# Designing a nanobody against D-dopachrome decarboxylase

Target, D-dopachrome decarboxylase from Xenopus tropicalis: PFVELDTNLPPQQVPQDLAEKLCSATATILSKPRERVNVTVRTGVSMVVGGSCAPCTQLLVSSIGVVGTAEQNKEHSAKFFQFLTENMGLEQDRILLRFVPLEPWQVGKKATVMTFL

Starting nanobody, numbered sequentially along the chain: QVQLVESGGGLVQAGGSLRLSCAASRYPLSLADTAWFRRAPGKEREFVAAIDWFRETTYYADSVKGRFTISRDHAKNTVSLQMNSLRPEDTAVYYCAILRYMPGRSPLERVRYWGQGTRVTVSA

Computed backbone of the complex, before any changes:
Amino acid sequence: PFVELDTNLPPQQVPQDLAEKLCSATATILSKPRERVNVTVRTGVSMVVGGSCAPCTQLLVSSIGVVGTAEQNKEHSAKFFQFLTENMGLEQDRILLRFVPLEPWQVGKKATVMTFL
Amino acid sequence: QVQLVESGGGLVQAGGSLRLSCAASRYPLSLADTAWFRRAPGKEREFVAAIDWFRETTYYADSVKGRFTISRDHAKNTVSLQMNSLRPEDTAVYYCAILRYMPGRSPLERVRYWGQGTRVTVSA
């Protein structure tokens, strides 16, 4: 799975180990090995959510196999929102999630695609 | 809704031991900073112990260091407080809590969810 977090919070207002925490949380939430979770955290970015520049975050979750249905994603959303509100101090109306299902041929690794690995 | 349910309270003699447990519904405690607080009769709630969810670093009030141990059981989704060498001044209602990230704030200010509490009475 790939997890990308963008926030307009400055680096000093997020946990210094947020990327590692998000990696562990994502592994738990998606039931995937932690070594297969890839995390990027970008702080201090210019953002508008719900028409407002107030503190906010967007999280993109891309994965093979576990983000493919509304029912799965509803359960994931509840847990990711809890993680984000508790670990970033943001209210629910300042958070957005995107789920993107991936096929194995859309993920490159070891100079090939996951279809052949 | 997240619900926190404490158990394990009761009456115990001074010098004795007691183990409190807190279970959460609908959220894995393995992803939540958790803490224990207590309120003695006529007093305000005070911090007792906390555990960071990620690194499992533990923190204790000076009054309980060396006597109380906070721990988690991921399989049971519980956080526990082992209380040894109990004293009458440990008599209180004990509360489990989930904390949110608020840098520079006290543990009490960080509480997002409270349990209902479990009573501990330590007799002389």
């Amino acid at each position: 799975p790939f997890v990308e977090l963008d926030t307009n919070l400055p680096p000093q207002q997020v946990p210094q180990d947020l990327a590692e925490k998000l990696c562990s949380a994502t592994a738990t939430i998606l039931s995937k090995p932690r070594e297969r979770v890839n995390v990027t955290v970008r702080t201090g970015v210019s953002m508008v959510v719900g028409g407002s520049c107030a503190p906010c975050t967007q999280l993109l979750v891309s994965s093979i196999g576990v983000v493919g249905t509304a029912e799965q994603n509803k359960e994931h959303s509840a847990k990711f929102f809890q993680f984000l509100t508790e670990n970033m101090g943001l209210e629910q109306d300042r958070i957005l999630l995107r789920f993107v299902p991936l096929e194995p041929w859309q993920v490159g690794k070891k100079a090939t695609v996951m279809t052949f690995l | 809704q997240v619900q926190l349910v404490e158990s394990g309270g009761g009456l115990v003699q001074a010098g004795g031991s007691l183990r409190l447990s807190c279970a959460a519904s609908r959220y894995p405690l393995s992803l939540a900073d958790t803490a224990w607080f207590r309120r003695a009769p006529g007093k305000e709630r005070e911090f007792v112990a906390a555990i960071d969810w990620f690194r499992e670093t533990t923190y204790y009030a000076d009054s309980v260091k060396g006597r109380f141990t906070i721990s988690r059981d991921h399989a049971k989704n519980t956080v526990s407080l082992q209380m040894n060498s109990l004293r009458p001044e440990d008599t209180a209602v004990y509360y489990c809590a989930i904390l949110r990230y608020m840098p520079g704030r006290s543990p009490l200010e960080r509480v997002r969810y409270w349990g209902q509490g479990t009573r501990v009475t330590v007799s002389a």

All structures and binding outcomes here come from computation, not experiment.

## Step 1: P28I and F54Y

How does binding fare in the P28I, F54Y variant?

Result: It is predicted to improve greatly, and this variant becomes the parent sequence.

The starting nanobody has no reliable pose. Now I28 in CDR1 rests against target K79, and its backbone hydrogen-bonds to target Q82. Y54 in CDR2 lies along target helix residues E20, K21 and S24 and hydrogen-bonds to target R34. Replacing proline frees a backbone NH and tyrosine adds a hydroxyl, but this step cannot separate their effects.

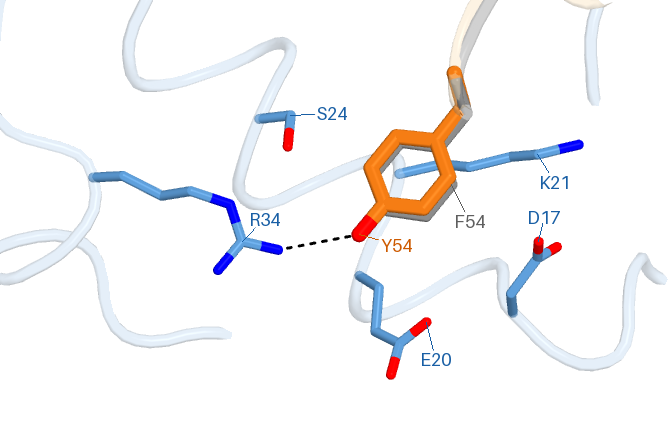
F54Y, with the old side chain in gray, the new one in orange, and target D17, E20, K21, S24 and R34 in blue. Here and below, any dashes link polar atoms that lie close in one sampled model; the description keeps to bonds found in a majority of the models.

## Step 2: Y54R, Y101M and R112H

If you tried Y54R, Y101M and R112H, what would you anticipate for binding?

Result: A steep predicted decline.

In the parent sequence, CDR3's Y101 touches target V14, P15 and N87, while binder R112 forms a salt bridge with target E86. With these and Y54 replaced, the nanobody cannot be placed reliably, and no single mutation can be blamed.

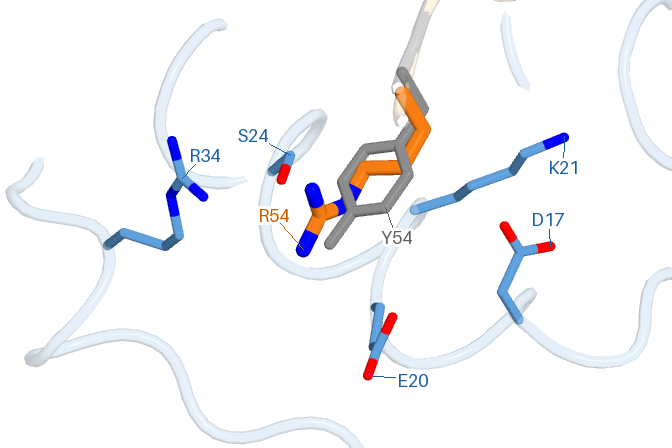
Y54R beside target E20, K21, S24 and R34.

## Step 3: Y54F and R100N

Which direction does binding move with Y54F and R100N?

Result: Nowhere; predicted binding stays about flat, and the parent sequence is kept.

Binder F54 still lies against target E20, K21 and S24 but loses the hydrogen bond to R34, suggesting that the ring matters more than the hydroxyl. CDR3 position 100 only grazes the target with either side chain.

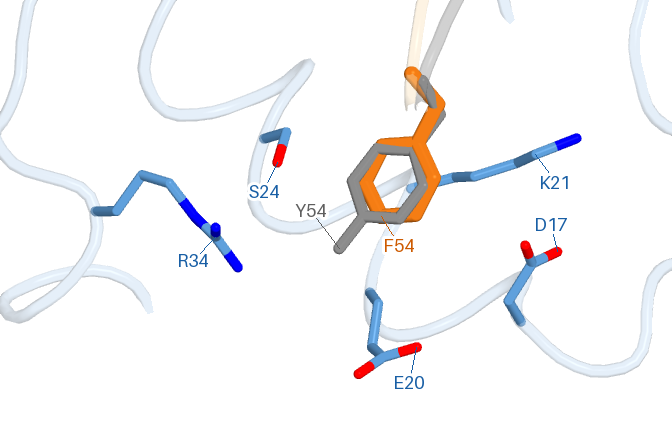
Y54F with target E20, K21, S24 and R34.

## Step 4: L31K

After L31K, does the nanobody bind more or less avidly?

Result: Far less avidly, by prediction.

L31 in CDR1 sits against the small, nonpolar target A25. With lysine there, no credible pose emerges, perhaps because a charge is costly to bury against that patch of helix.

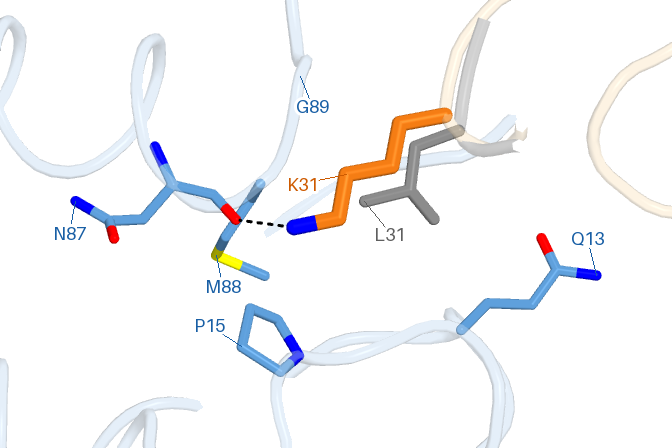
L31K, with the old binder overlaid on the new pose, near target Q13, P15, N87 and M88.

## Step 5: W53Q, Y54S and Y101I

Is binding preserved in the W53Q, Y54S, Y101I variant?

Result: No, it is predicted to fall sharply.

The parent sequence's W53, in CDR2, nestles against target K21, S24 and F83 and hydrogen-bonds to N87. The variant has no dependable pose. Losing three aromatic rings probably removes too much packing surface, though their individual shares are unknown.

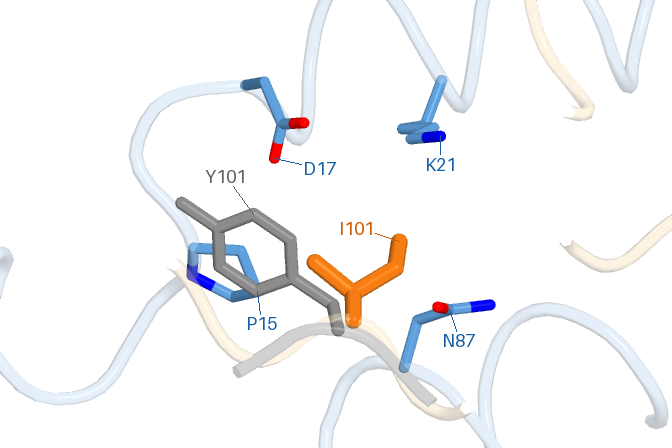
Y101I, with the old binder overlaid on the new pose, near target P15, D17, K21 and N87.

## Step 6: I28L and Y101A

What would you anticipate from I28L and Y101A?

Result: A decline in predicted binding.

Binder L28 keeps isoleucine's contacts with target K79 and Q82. Binder A101 loses tyrosine's packing and its backbone-to-backbone hydrogen bond with target E86, and binder R55 loses its salt bridge to target E20. The contacts point toward Y101A, although it is not tested alone.

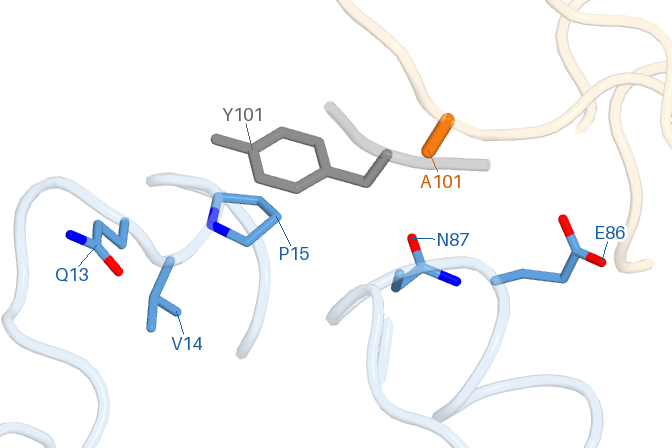
Y101A among target V14, P15, E86 and N87.

## Step 7: I28D, W53Y and R112Y

Which way does binding move with I28D, W53Y and R112Y?

Result: Steeply downward, in the prediction.

Together these mutations replace a nonpolar contact with target K79, shrink the ring against target F83 and remove the charge paired with target E86. No trustworthy pose remains to show which matters most.

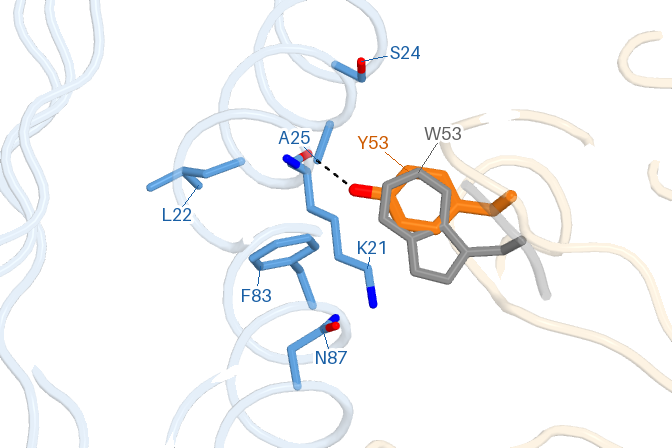
W53Y amid target K21, S24, F83 and N87.

## Step 8: A32I, R100G and P107L

After A32I, R100G and P107L, is binding more or less avid?

Result: Much more avid, as modelled. All three mutations enter the parent sequence.

In CDR1, A32 only brushes target Q82, whereas the larger I32 presses against target E86. In CDR3, G100 hardly meets the target, and position 107 makes no lasting contact before or after. Binder L31 gains a backbone hydrogen bond to target N87, and binder Y101 adds target Q13 and M88, although binder contacts with target S24 (from Y54) and T85 (R112's hydrogen bond) lapse. Isoleucine may fill a gap while glycine lets CDR3 settle, but the credit belongs to the set.

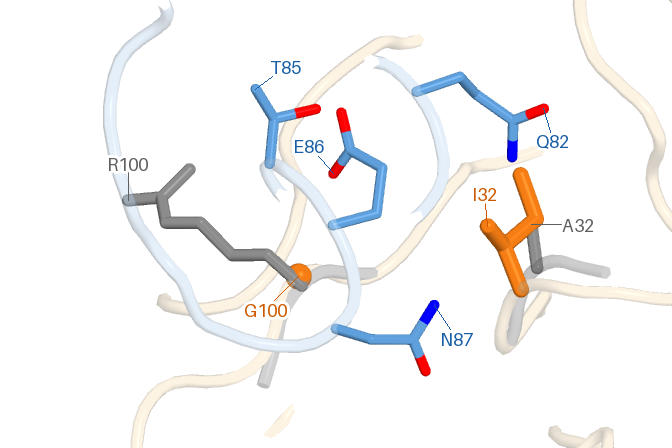
A32I and R100G near target Q82, T85, E86 and N87.

## Step 9: Y27N and Y101Q

Is binding preserved with Y27N and Y101Q?

Result: No, predicted binding is greatly reduced.

Y27 in CDR1 leans on target Q82 and E86 and hydrogen-bonds to the latter, whereas N27 makes no stable contact. Binder Q101 retains the backbone bond to target E86 but packs only against M88. Both losses plausibly contribute.

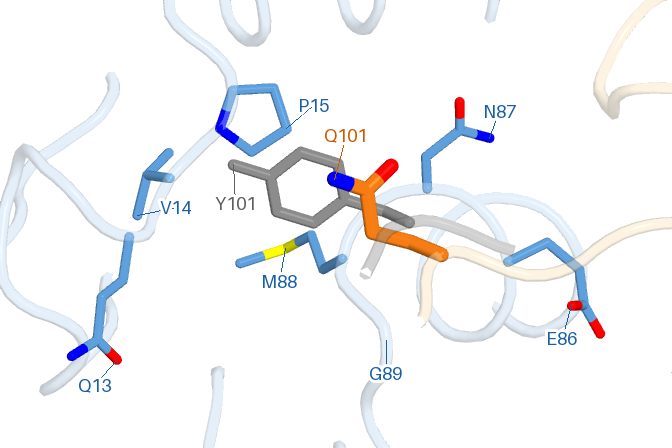
Y101Q with target Q13, P15, E86 and M88.

## Step 10: Y101S

If you tried Y101S alone, what would you anticipate?

Result: A large decline in computed binding.

Binder S101 hydrogen-bonds to and touches target E86, but gives up the ring's contacts with target Q13, V14, P15, N87 and M88. Binder Y27 also loses its hold on target E86. New polar bonds apparently cannot replace tyrosine's broad packing.

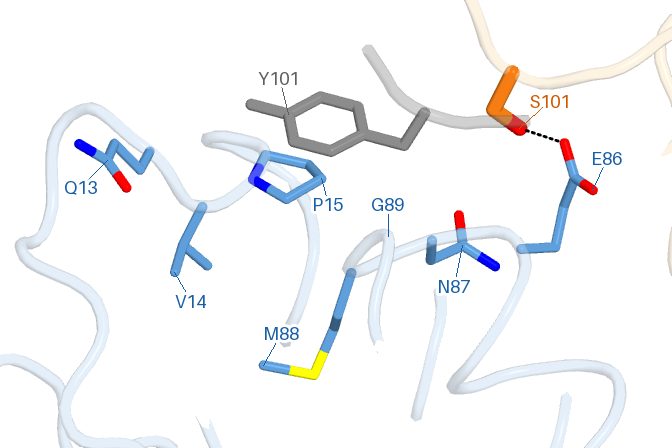
Y101S beside target P15, E86, N87 and M88.

## Step 11: R55H and Y101R

Which direction does binding take with R55H and Y101R?

Result: Sharply downward, by prediction.

R55 in CDR2 forms salt bridges with target D17 and E20, which the shorter, mostly neutral histidine loses. Binder R101 touches target P15 and hydrogen-bonds to the backbone of N87, but lacks most of tyrosine's packing. Either mutation could account for the drop.

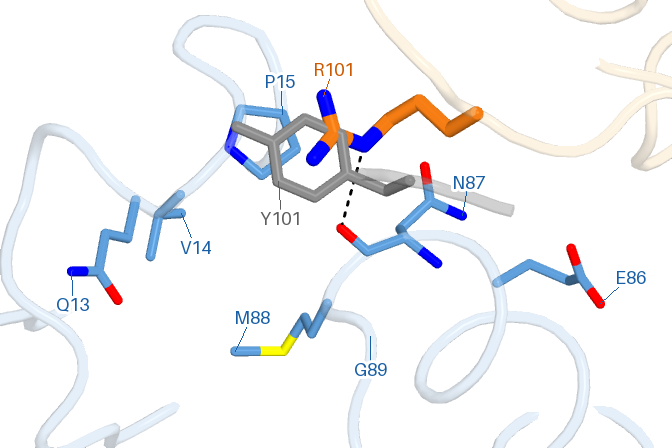
Y101R among target Q13, P15, N87 and M88.

## Step 12: Y54F

After Y54F alone, does the nanobody bind more or less avidly?

Result: Apparently neither; predicted binding looks unchanged, and the parent sequence keeps Y54.

Binder F54 gives up the hydrogen bond to target R34, stays against E20 and K21, and adds D17. As step 3 suggests, the hydroxyl seems dispensable.

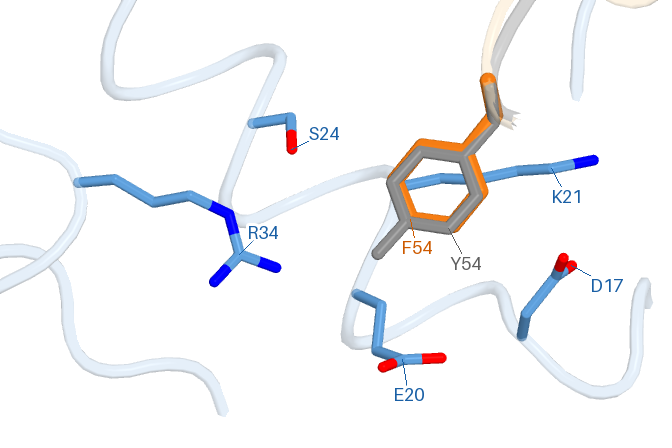
Y54F near target D17, E20, K21 and R34.

## Step 13: I28T and Y54F

Is binding preserved in the I28T, Y54F variant?

Result: Yes, it is predicted to be essentially preserved. Neither mutation is carried forward.

Binder T28 loses the packing against target K79 but keeps its backbone bond to Q82, and binder F54 still covers target E20 and K21. At position 28, the backbone may count for more than side-chain bulk.

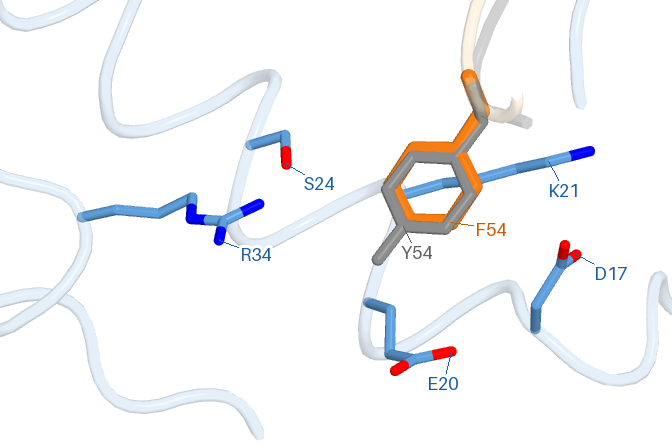
Y54F alongside target E20, K21, S24 and R34.

## Step 14: Y54K, Y101F and R112V

What outcome would you anticipate from Y54K, Y101F and R112V?

Result: A severe decline in predicted binding.

No convincing pose is found. The binder loses the ring at 54, the hydroxyl at 101 and the arginine that pairs with target E86 and E91. Whether Y101F alone would be tolerated remains open.

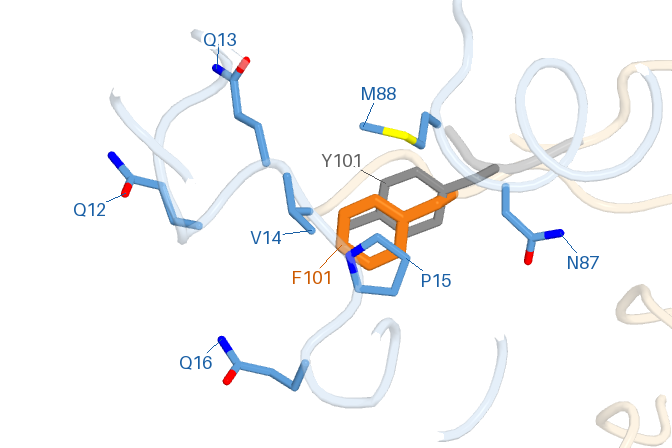
Y101F with target Q13, V14, P15, N87 and M88.

## Step 15: R112H

Which direction does binding move with R112H alone?

Result: Slightly upward, as computed, so H112 joins the parent sequence.

Histidine trades arginine's salt bridges with target E86 and E91 for a hydrogen bond to E86, and still rests against that residue. These contacts do not clearly explain the gain. The outcome does suggest that the tyrosine mutations drive the drop in step 2, although the parent sequence differs there.

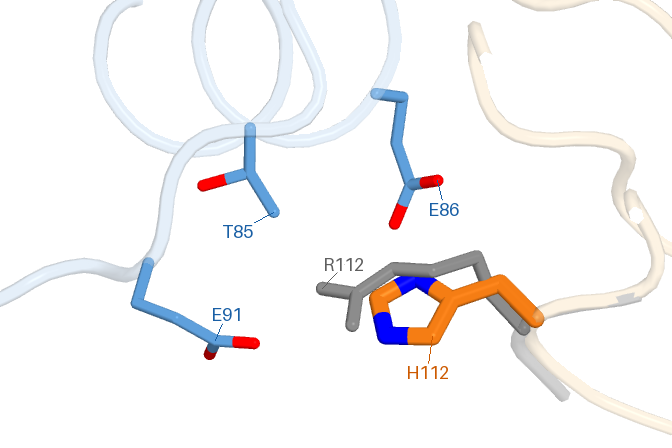
R112H beside target T85, E86 and E91.

## The final design: P28I, A32I, F54Y, R100G, P107L and R112H

The best design overall has a confidently modelled interface and is predicted to bind far better than the start.

Final sequence: QVQLVESGGGLVQAGGSLRLSCAASRYILSLIDTAWFRRAPGKEREFVAAIDWYRETTYYADSVKGRFTISRDHAKNTVSLQMNSLRPEDTAVYYCAILGYMPGRSLLERVHYWGQGTRVTVSA

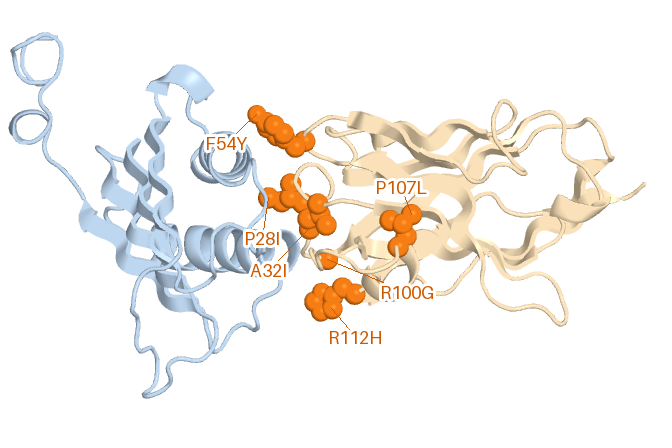
The final complex, with the target in pale blue, the binder in pale orange and side chains that differ from the start as orange spheres.

## What this target wants from a binder

The predictions favor aromatic side chains laid across the target's helices and adjoining loops. The clearest case is binder Y101, which spans target Q13, V14, P15, N87 and M88 while its backbone bonds to E86. In CDR2, they favor keeping W53 against target K21, S24 and F83, tyrosine or phenylalanine at 54, and a positive R55 beside target D17 and E20. Support for W53 and R55 comes only from contacts and combined mutations.

Around target E86, the favored design gathers aromatic Y27, nonpolar I32 and I98, and a hydrogen-bond donor at 112, where histidine narrowly beats arginine. Nonpolar binder L31 meets target A25 and T28, while position 28 accepts isoleucine or threonine. Binder G100 and L107 arrive with I32, so their separate value is unknown.

The predictions argue against lysine at binder position 31, serine at 101, and combinations that strip aromatic rings from the interface. Even on this charged surface, they appear to reward broad packing more than added charge.